The target is a DUF4145 domain-containing protein from Bacillota.

Target sequence: MGLGLEFFQFDTCAYPKDERIILYELPKIVEQSYAEAVKCEKAKAYIACTVMVGRALEAVCKDFVPETKTIHHGLKKMNENGFVSEEILEWANELKYLRNHGAHASNIEISDKDSKDALDFLQAILEILYHLRPRFNDIKNRHSK

Starting binder: FRMSEDDLAEAVYESFKELGRRLKARRREARRRGESPEATRAAVREMFRQHFRGVRQLIRENQ

The predicted pose of the binder on its target:
Amino acid sequence: MGLGLEFFQFDTCAYPKDERIILYELPKIVEQSYAEAVKCEKAKAYIACTVMVGRALEAVCKDFVPETKTIHHGLKKMNENGFVSEEILEWANELKYLRNHGAHASNIEISDKDSKDALDFLQAILEILYHLRPRFNDIKNRHSK
Amino acid sequence: FRMSEDDLAEAVYESFKELGRRLKARRREARRRGESPEATRAAVREMFRQHFRGVRQLIRENQ
């Protein structure tokens, strides 16, 4: 089967409505923060949305790396342990407010596109870690010791 | 028929590795052409958006 670049390069599908619904189990604090982020984005409260995304990501990082100090440190540790890929780290780095979430003073210019990107990132992380997690660990073991 | 969760996880994993190769190539091309940093960042962000959309679509099709 050719599950390849052509599929991921096509931007021909209409963006499906209500893709923010999660159908798998999450830690309570992650679930609550995600739900609040979605409500904020729908209400066009974009700064609040990114704050809630940051809280959800911090909770995710602390779930996997209890000693997490910042989101970026937590994600780096999770990558070292094989839970997230280098490309996920690169994506996080492209989202300026994720890099600056702990600093909060740099949250002044948040657009709807910024909040959508933040939610998309969070959803990808949740899918990888909580829906596909056992399979992702198996893949890591095949590629390392 | 739907892909098993093992096959889905492998496909997602491999899709990110392929994205990594494409990003590296895109940045090399940008340097070679003398592209502005702003244009390169915009192209890279669009590559991430398209990739995420594709990953979400793939997962949705196999739920």
């Amino acid at each position: 089967m050719g599950l390849g670049l052509e599929f991921f390069q096509f931007d021909t599908c209409a963006y499906p409505k209500d893709e923010r619904i999660i159908l798998y189990e999450l830690p309570k604090i992650v679930e609550q923060s995600y739900a609040e982020a979605v409500k904020c984005e729908k209400a066009k409260a974009y700064i609040a949305c990114t704050v809630m995304v940051g809280r959800a990501l911090e909770a995710v990082c602390k779930d996997f790396v209890p000693e997490t100090k910042t989101i970026h440190h937590g994600l780096k540790k999770m990558n070292e342990n094989g839970f997230v890929s280098e490309e996920i780290l690169e994506w996080a780095n492209e989202l300026k407010y994720l890099r600056n979430h702990g600093a909060h003073a740099s949250n002044i210019e948040i657009s709807d596109k910024d909040s959508k990107d933040a939610l998309d990132f969070l959803q990808a992380i949740l899918e990888i870690l909580y829906h596909l997690r056992p399979r992702f660990n198996d893949i890591k073991n095949r590629h390392s010791k | 028929f739907r892909m098993s969760e093992d096959d889905l996880a492998e496909a997602v994993y491999e899709s990110f590795k392929e994205l990594g190769r494409r990003l590296k190539a895109r940045r090399r091309e940008a340097r070679r052409r003398g592209e502005s940093p702003e244009a390169t960042r915009a192209a890279v962000r669009e590559m991430f958006r398209q990739h995420f959309r594709g990953v979400r679509q793939l997962i949705r099709e196999n739920q």

Every structure and outcome here comes from computation, not from a binding measurement.

What happens when the binder takes E5→L and I59→L together? In its first helix, E5 forms a salt bridge with target R135; in its second, I59 rests against target E127.

Result: The predicted effect is strongly positive, and this variant becomes the incumbent, the design on which further changes are made. The binder shifts: L5 meets target P134, and L59 reaches target E127, I128 and H131. Binder L8, A9 and V12 gain packing nearby, though E10 loses its salt bridge to target R142. Broader hydrophobic contact may explain the gain, but neither change can be credited alone.

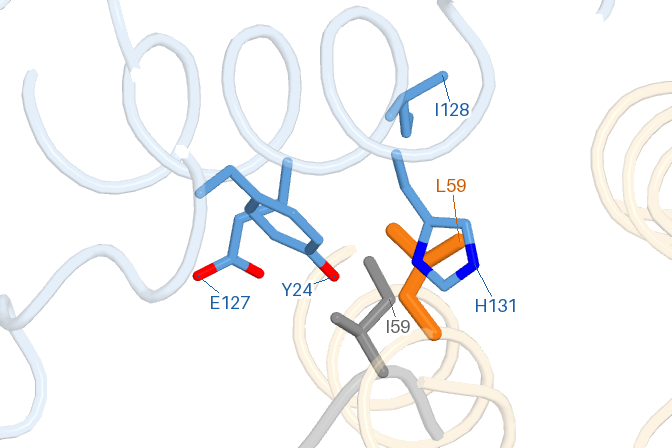
I59→L beside target E127, I128 and H131, with the old side chain gray, the new one orange and target residues blue. Here and below, any dashes link polar atoms that lie close in one sampled model; the discussion ignores those that don't recur across predictions.

Do Q57→V and R60→K matter, when neither binder residue has a steady contact with the target?

Result: The variant is a far poorer predicted binder. Neither new side chain engages the target, yet the pose moves and binder V12 loses target I128. The contacts do not reveal why.

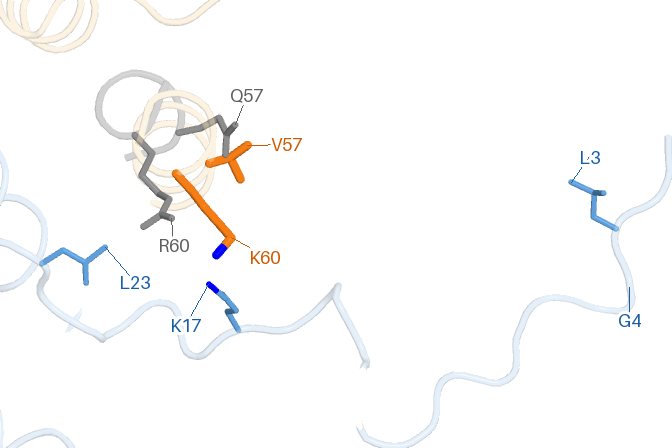
Q57→V and R60→K, shown with target L3, G4, K17 and L23.

Binder F52 lies against target W91, D120, F121 and A124. What does adding a hydroxyl, through F52→Y, do?

Result: The change is predicted to be very damaging. Tyrosine hydrogen-bonds to the side chain and backbone of target D120 but loses target F121. Those bonds probably fail to repay the cost of taking a hydroxyl out of water and disturbing the ring's fit.

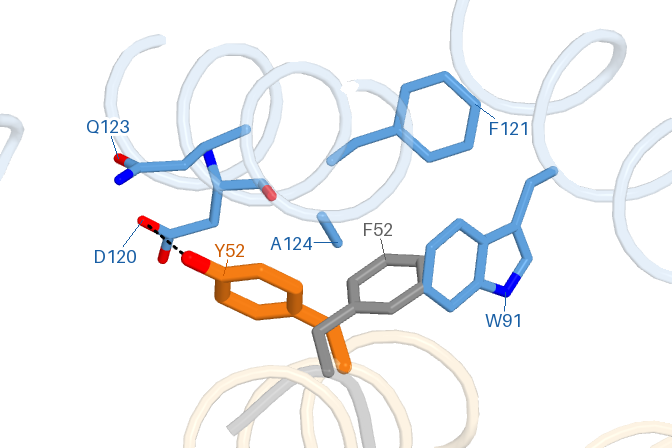
F52→Y among target W91, D120, F121 and A124.

How about A9→Y with R41→Y? Binder A9 sits against target L132 and R135, while R41 pairs with target E94 and touches target Y97.

Result: The predicted effect is strongly negative, and no reliable pose emerges. Crowding at position 9 and removal of the charge at 41 are both plausible causes.

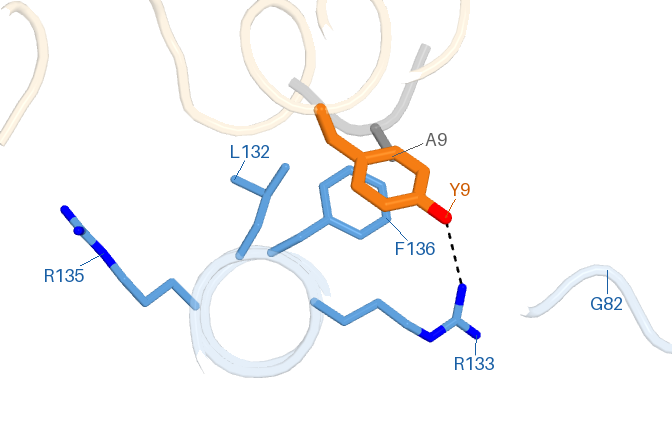
A9→Y, shown with target L132, R135 and F136.

What of A9→M with G20→V? Both enlarge small binder residues, the alanine against target L132 and R135 and a glycine that only grazes target E87.

Result: This pair is predicted to be severely damaging, and the binder cannot be placed with confidence. Position 9 may have little room, although the valine could also be responsible.

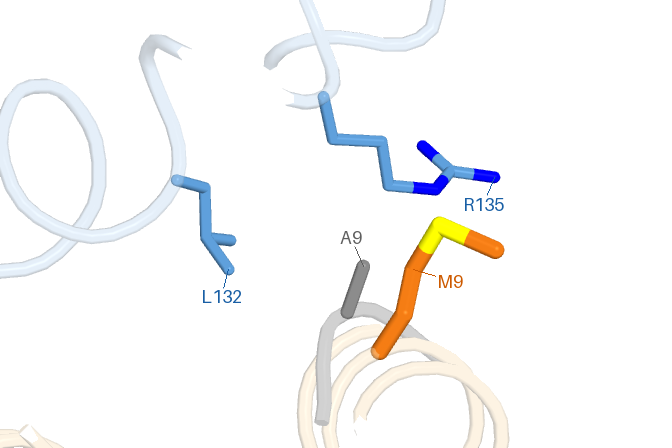
A9→M near target L132 and R135, with the variant laid onto the incumbent's pose.

Binder L5 touches target P134, and L59 touches target E127, I128 and H131. How do the aromatic changes L5→W and L59→Y fare?

Result: They give a much poorer predicted binder, with no trustworthy pose. The rings may be too bulky for places that accommodate leucine.

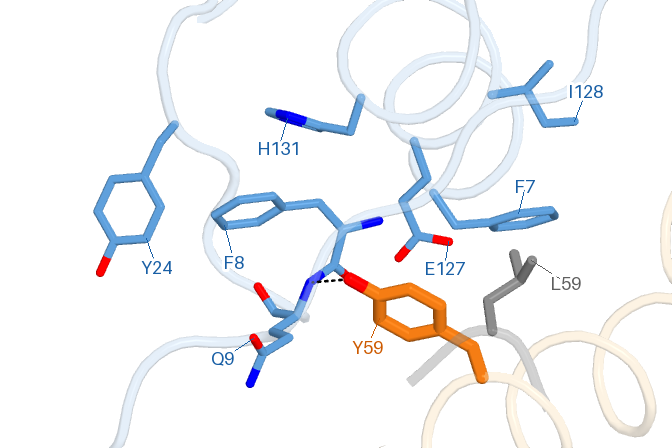
L59→Y, shown with target Y24, E127, I128 and H131.

Binder F48 leans on target E90 and W91. What follows from exchanging one ring for another with F48→H?

Result: A large negative effect is predicted. Histidine keeps target W91 but loses E90, and binder D6 ends up near the like-charged target D138. The smaller, more polar ring probably covers this patch less well.

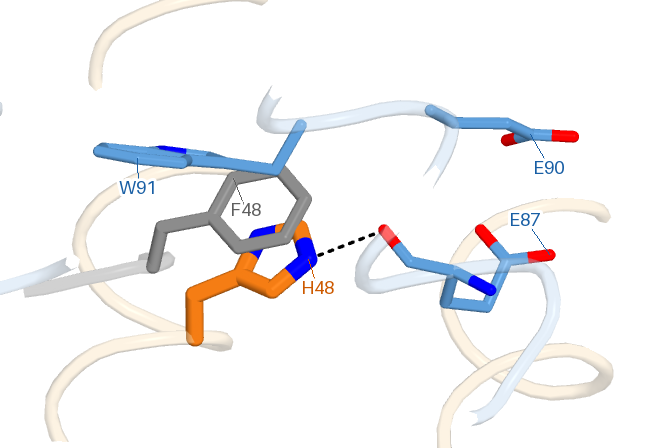
F48→H beside target E87, E90 and W91.

What if F48→M is combined with L8→V? Binder L8 contacts target H131 and L132, some way from the phenylalanine's partners, target E90 and W91.

Result: The combination is predicted to be highly damaging. In a shifted pose, M48 keeps both partners and adds target E94 and F121, while V8 has no steady contact and binder V12 and V55 leave target I128. Lost packing around that part of the target may outweigh what methionine adds.

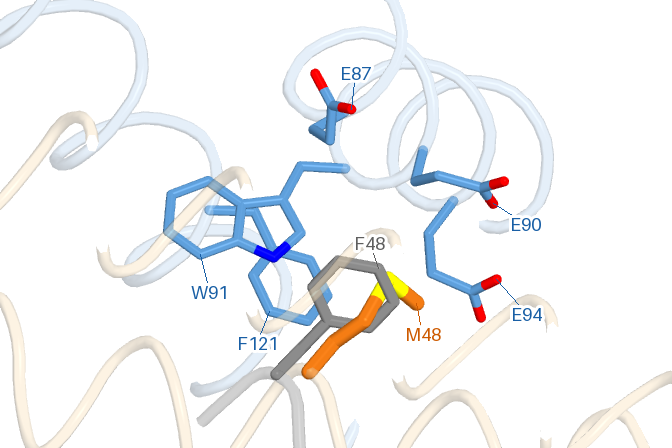
F48→M among target E90, W91, E94 and F121.

Binder L5 rests on target P134, and N62 makes a backbone hydrogen bond with target H131. Where do L5→F and N62→K lead?

Result: The variant is a far poorer predicted binder. F5 settles against target H131, L132 and R135, but binder L8 loses the first two of these, and K62 has no lasting contact. The ring may simply displace L8, though the missing hydrogen bond could matter too.

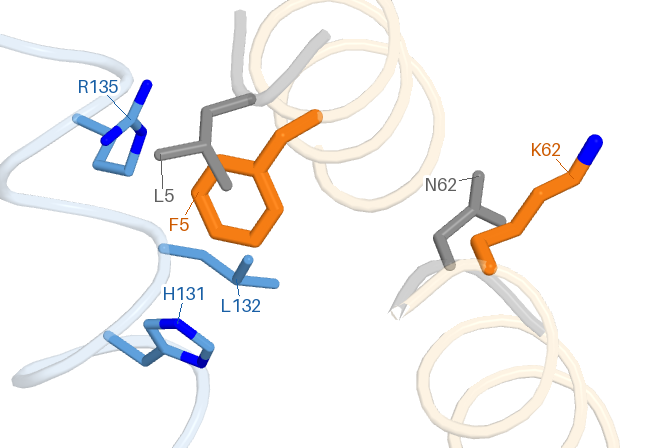
L5→F and N62→K near target H131, L132 and R135, with the old binder laid onto the new pose.

Binder F16 spans target S85, E87, I88 and I128. How does the larger ring of F16→W do?

Result: The predicted effect is negative. Tryptophan keeps the other partners, but both it and binder V12 lose target I128. New contacts between the binder's second helix and target F121 apparently do not compensate.

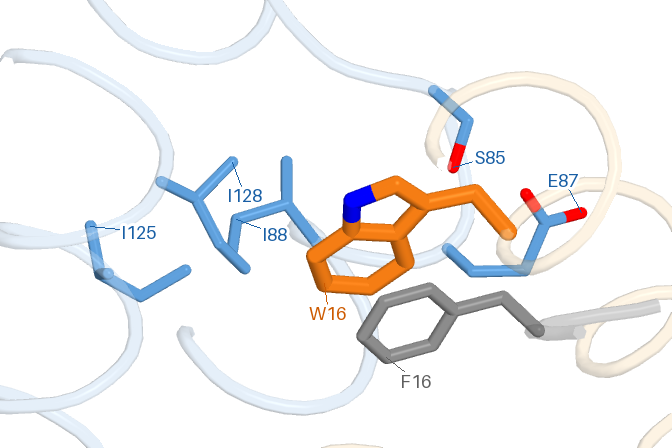
F16→W beside target S85, E87, I88 and I128.

And F16→Y with F48→S? These replace the binder ring lying across target S85, E87, I88 and I128 and the one against target E90 and W91.

Result: Together they are predicted to be very damaging. The pose moves, Y16 lies against target W91 and I128, and S48 hydrogen-bonds to that tryptophan. Binder L5 and L8 lose their former partners. Polar groups seem poor substitutes for nonpolar surface here, though the two changes cannot be separated.

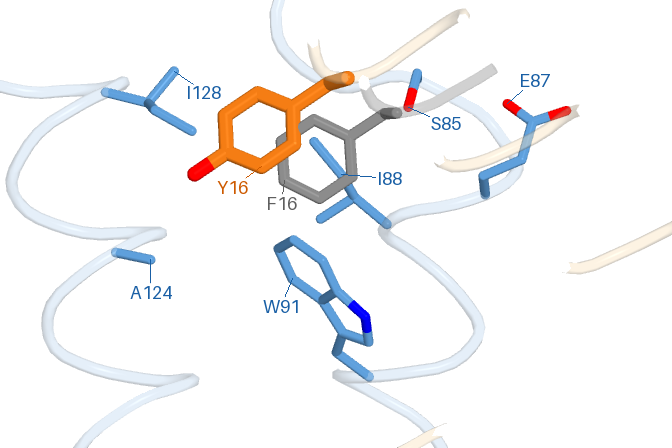
F16→Y, shown with target I88, W91 and I128.

Binder Y13 touches target S85, while binder L23 only brushes target E90. What should we expect from Y13→F and L23→M?

Result: This is a poorer predicted binder. F13 finds target V84 and I88, and M23 finds target W91, but binder F52 loses target F121 and R56 loses target Q123. The local gains may come at the expense of the second helix's fit.

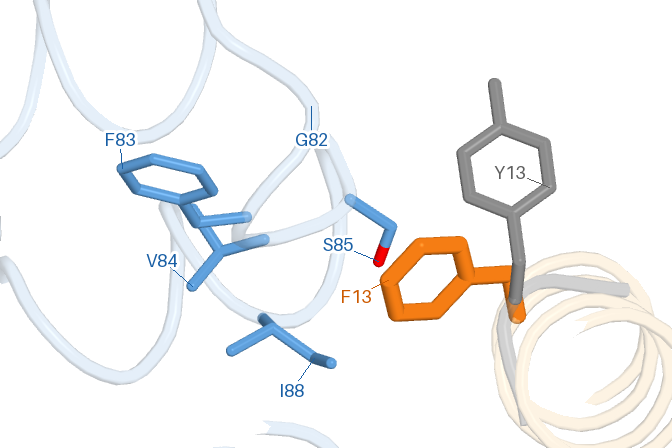
Y13→F near target V84, S85 and I88.

Suppose the binder takes L23→F, at that faint contact with target E90, and V55→N, where valine rests on target I128. Which way does the prediction go?

Result: The predicted effect is strongly negative. F23 reaches target W91, but N55 has no steady partner, and in the altered pose binder F16 loses target I88. Asparagine probably suits an isoleucine neighbour badly, and the added ring may help displace the binder.

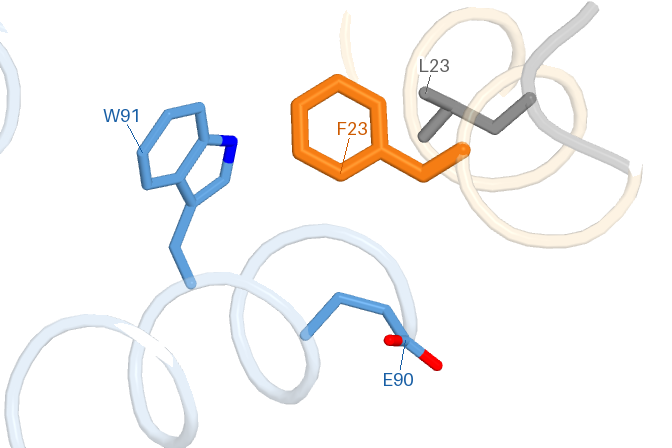
L23→F beside target E90 and W91.

What about F16→L with R27→K? Binder F16 covers target S85, E87, I88 and I128, and R27 forms a salt bridge with target E90.

Result: The pair is predicted to be severely damaging. Leucine retains only target I88, and lysine scarcely reaches target E90. Hydrophobicity and charge are conserved, so the likely shortfall is in reach and shape.

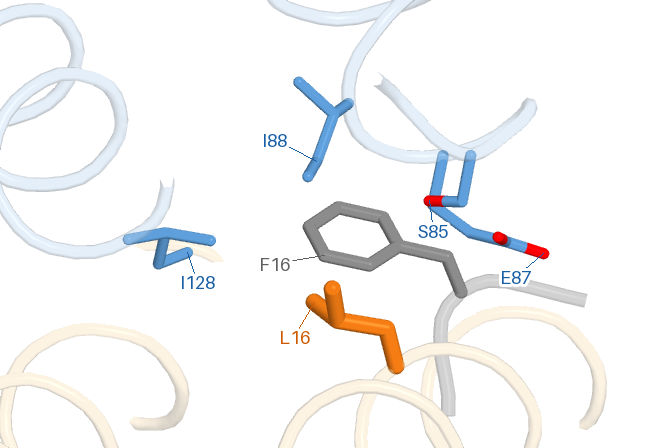
F16→L among target S85, E87, I88 and I128.

Binder D6 forms a salt bridge with target R135. What happens when D6→A removes the charge?

Result: The change is predicted to be tolerated, with essentially no difference, and the incumbent keeps D6. Alanine hardly touches target R135, and binder A9 loses that contact too. The bridge may be worth little, as is common where water competes for charged groups.

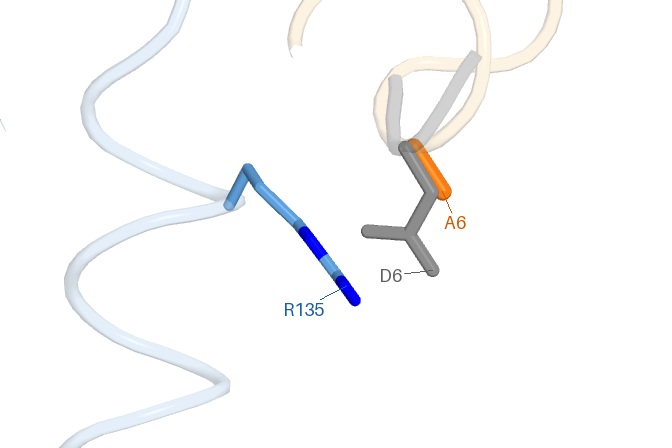
D6→A beside target R135.

How does L5→W behave alone, replacing the binder leucine that touches target P134?

Result: It makes a far poorer predicted binder. Tryptophan lands on target H131 and L132, the pose shifts, and binder L8 loses target H131. As with phenylalanine, a ring here appears to compete with L8, and this time no second change shares the blame.

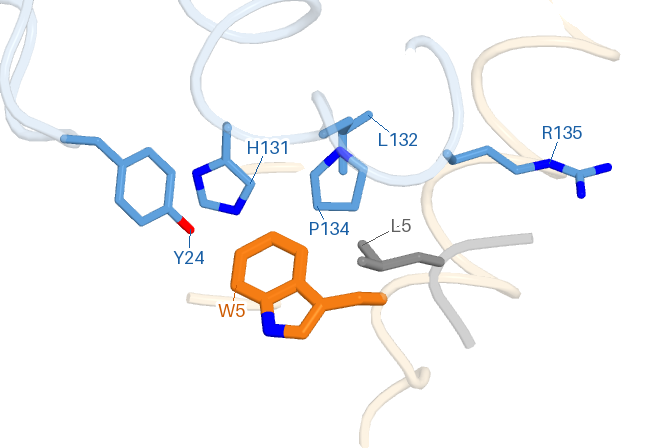
L5→W near target H131, L132, P134 and R135.

Binder A9 contacts target L132 and R135, and V12 contacts target I128. What comes of A9→V with V12→E?

Result: A strongly negative effect is predicted. The binder moves, with V9 against target R135 and I139, and E12 against target L132 and close to target E127. An acid on a hydrophobic patch, near another acid, is a likely cause, although extra bulk at position 9 may contribute.

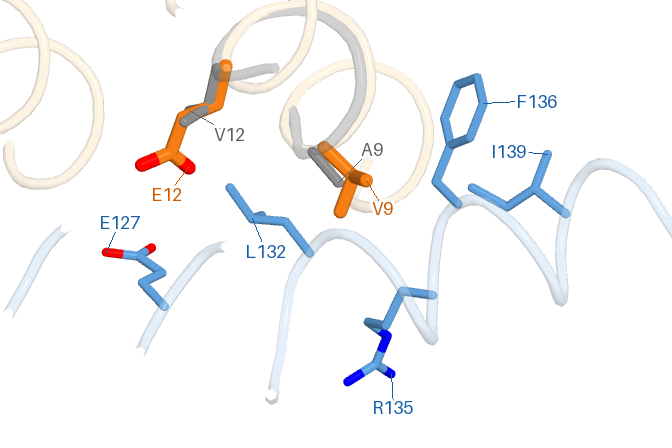
A9→V and V12→E near target E127, L132, R135 and I139, with the old binder laid onto the new pose.

Binder R56 lies along target Q123 and E127. What does the shorter, neutral side chain of R56→N do?

Result: The change is predicted to be advantageous, and the variant becomes the incumbent. Asparagine hydrogen-bonds to the backbone of target D120 and A124 and nestles against target Q123 and A124. As the pose adjusts, binder L5 trades target P134 for H131, and A9 gains target F136. A short amide gripping the backbone may seat the helix better than a long, flexible arginine.

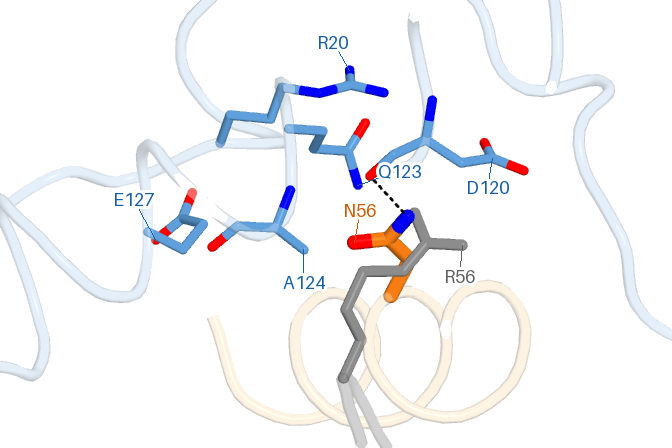
R56→N among target D120, Q123, A124 and E127.

In this incumbent, binder G54 has no steady target contact, and L59 touches just target E127. How do G54→A and L59→M compare?

Result: The predicted effect is positive, and both changes are kept. M59 adds target L132 while retaining E127, and A54 remains without a steady partner. Binder R53 gains salt bridges to target D117 and D120, while R45 loses its own to D117. Alanine may stabilize the helix and methionine may supply flexible reach, but their shares are unknown.

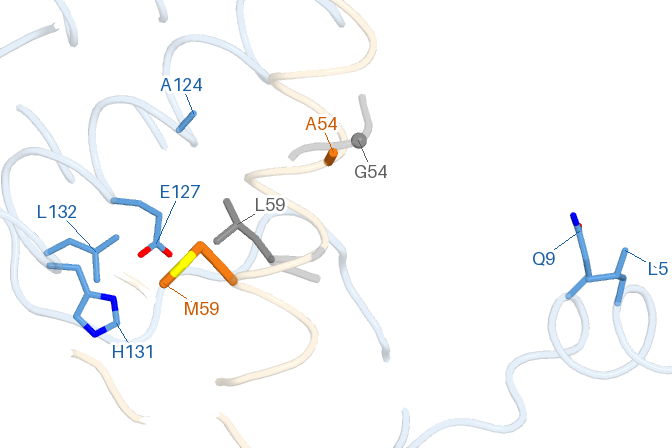
L59→M and G54→A, shown with target E127, H131 and L132.

That variant is the best overall. It carries E5→L, G54→A, R56→N and I59→M, and is a far better predicted binder than the start, with a confidently modelled interface.

Final binder: FRMSLDDLAEAVYESFKELGRRLKARRREARRRGESPEATRAAVREMFRQHFRAVNQLMRENQ

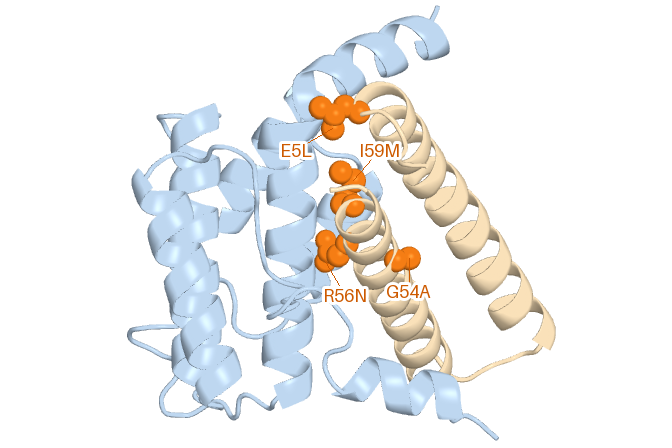
The final complex, with the target pale blue, the binder pale orange and side chains that differ from the start as orange spheres.

So what does this target want from a binder? The predictions favor phenylalanine at binder positions 16, 48 and 52, covering target I88, W91, F121, A124 and I128. Each fares worse when replaced alone, even where the replacement adds hydrogen bonds. Next to this core they favor nonaromatic, nonpolar side chains, with binder L5, a small A9, V12 and M59 gathered around target L132. At position 56 they favor asparagine, which bonds to the target's backbone.

Around these contacts, binder arginines 27, 41, 45, 49 and 53 meet the target's acidic E90, E94, D117 and D120, although none is tested alone. Binder D6 and E10 pair with target R135 and R142, and the D6 bridge appears dispensable in the design where it is tested.

The predictions argue against a bulky ring at binder position 5, tryptophan at 16 and added polarity at 48 or 52. Less certainly, because the evidence comes from paired changes, they also disfavor enlarging A9, shortening L8, or placing an acid at 12 or a polar side chain at 55.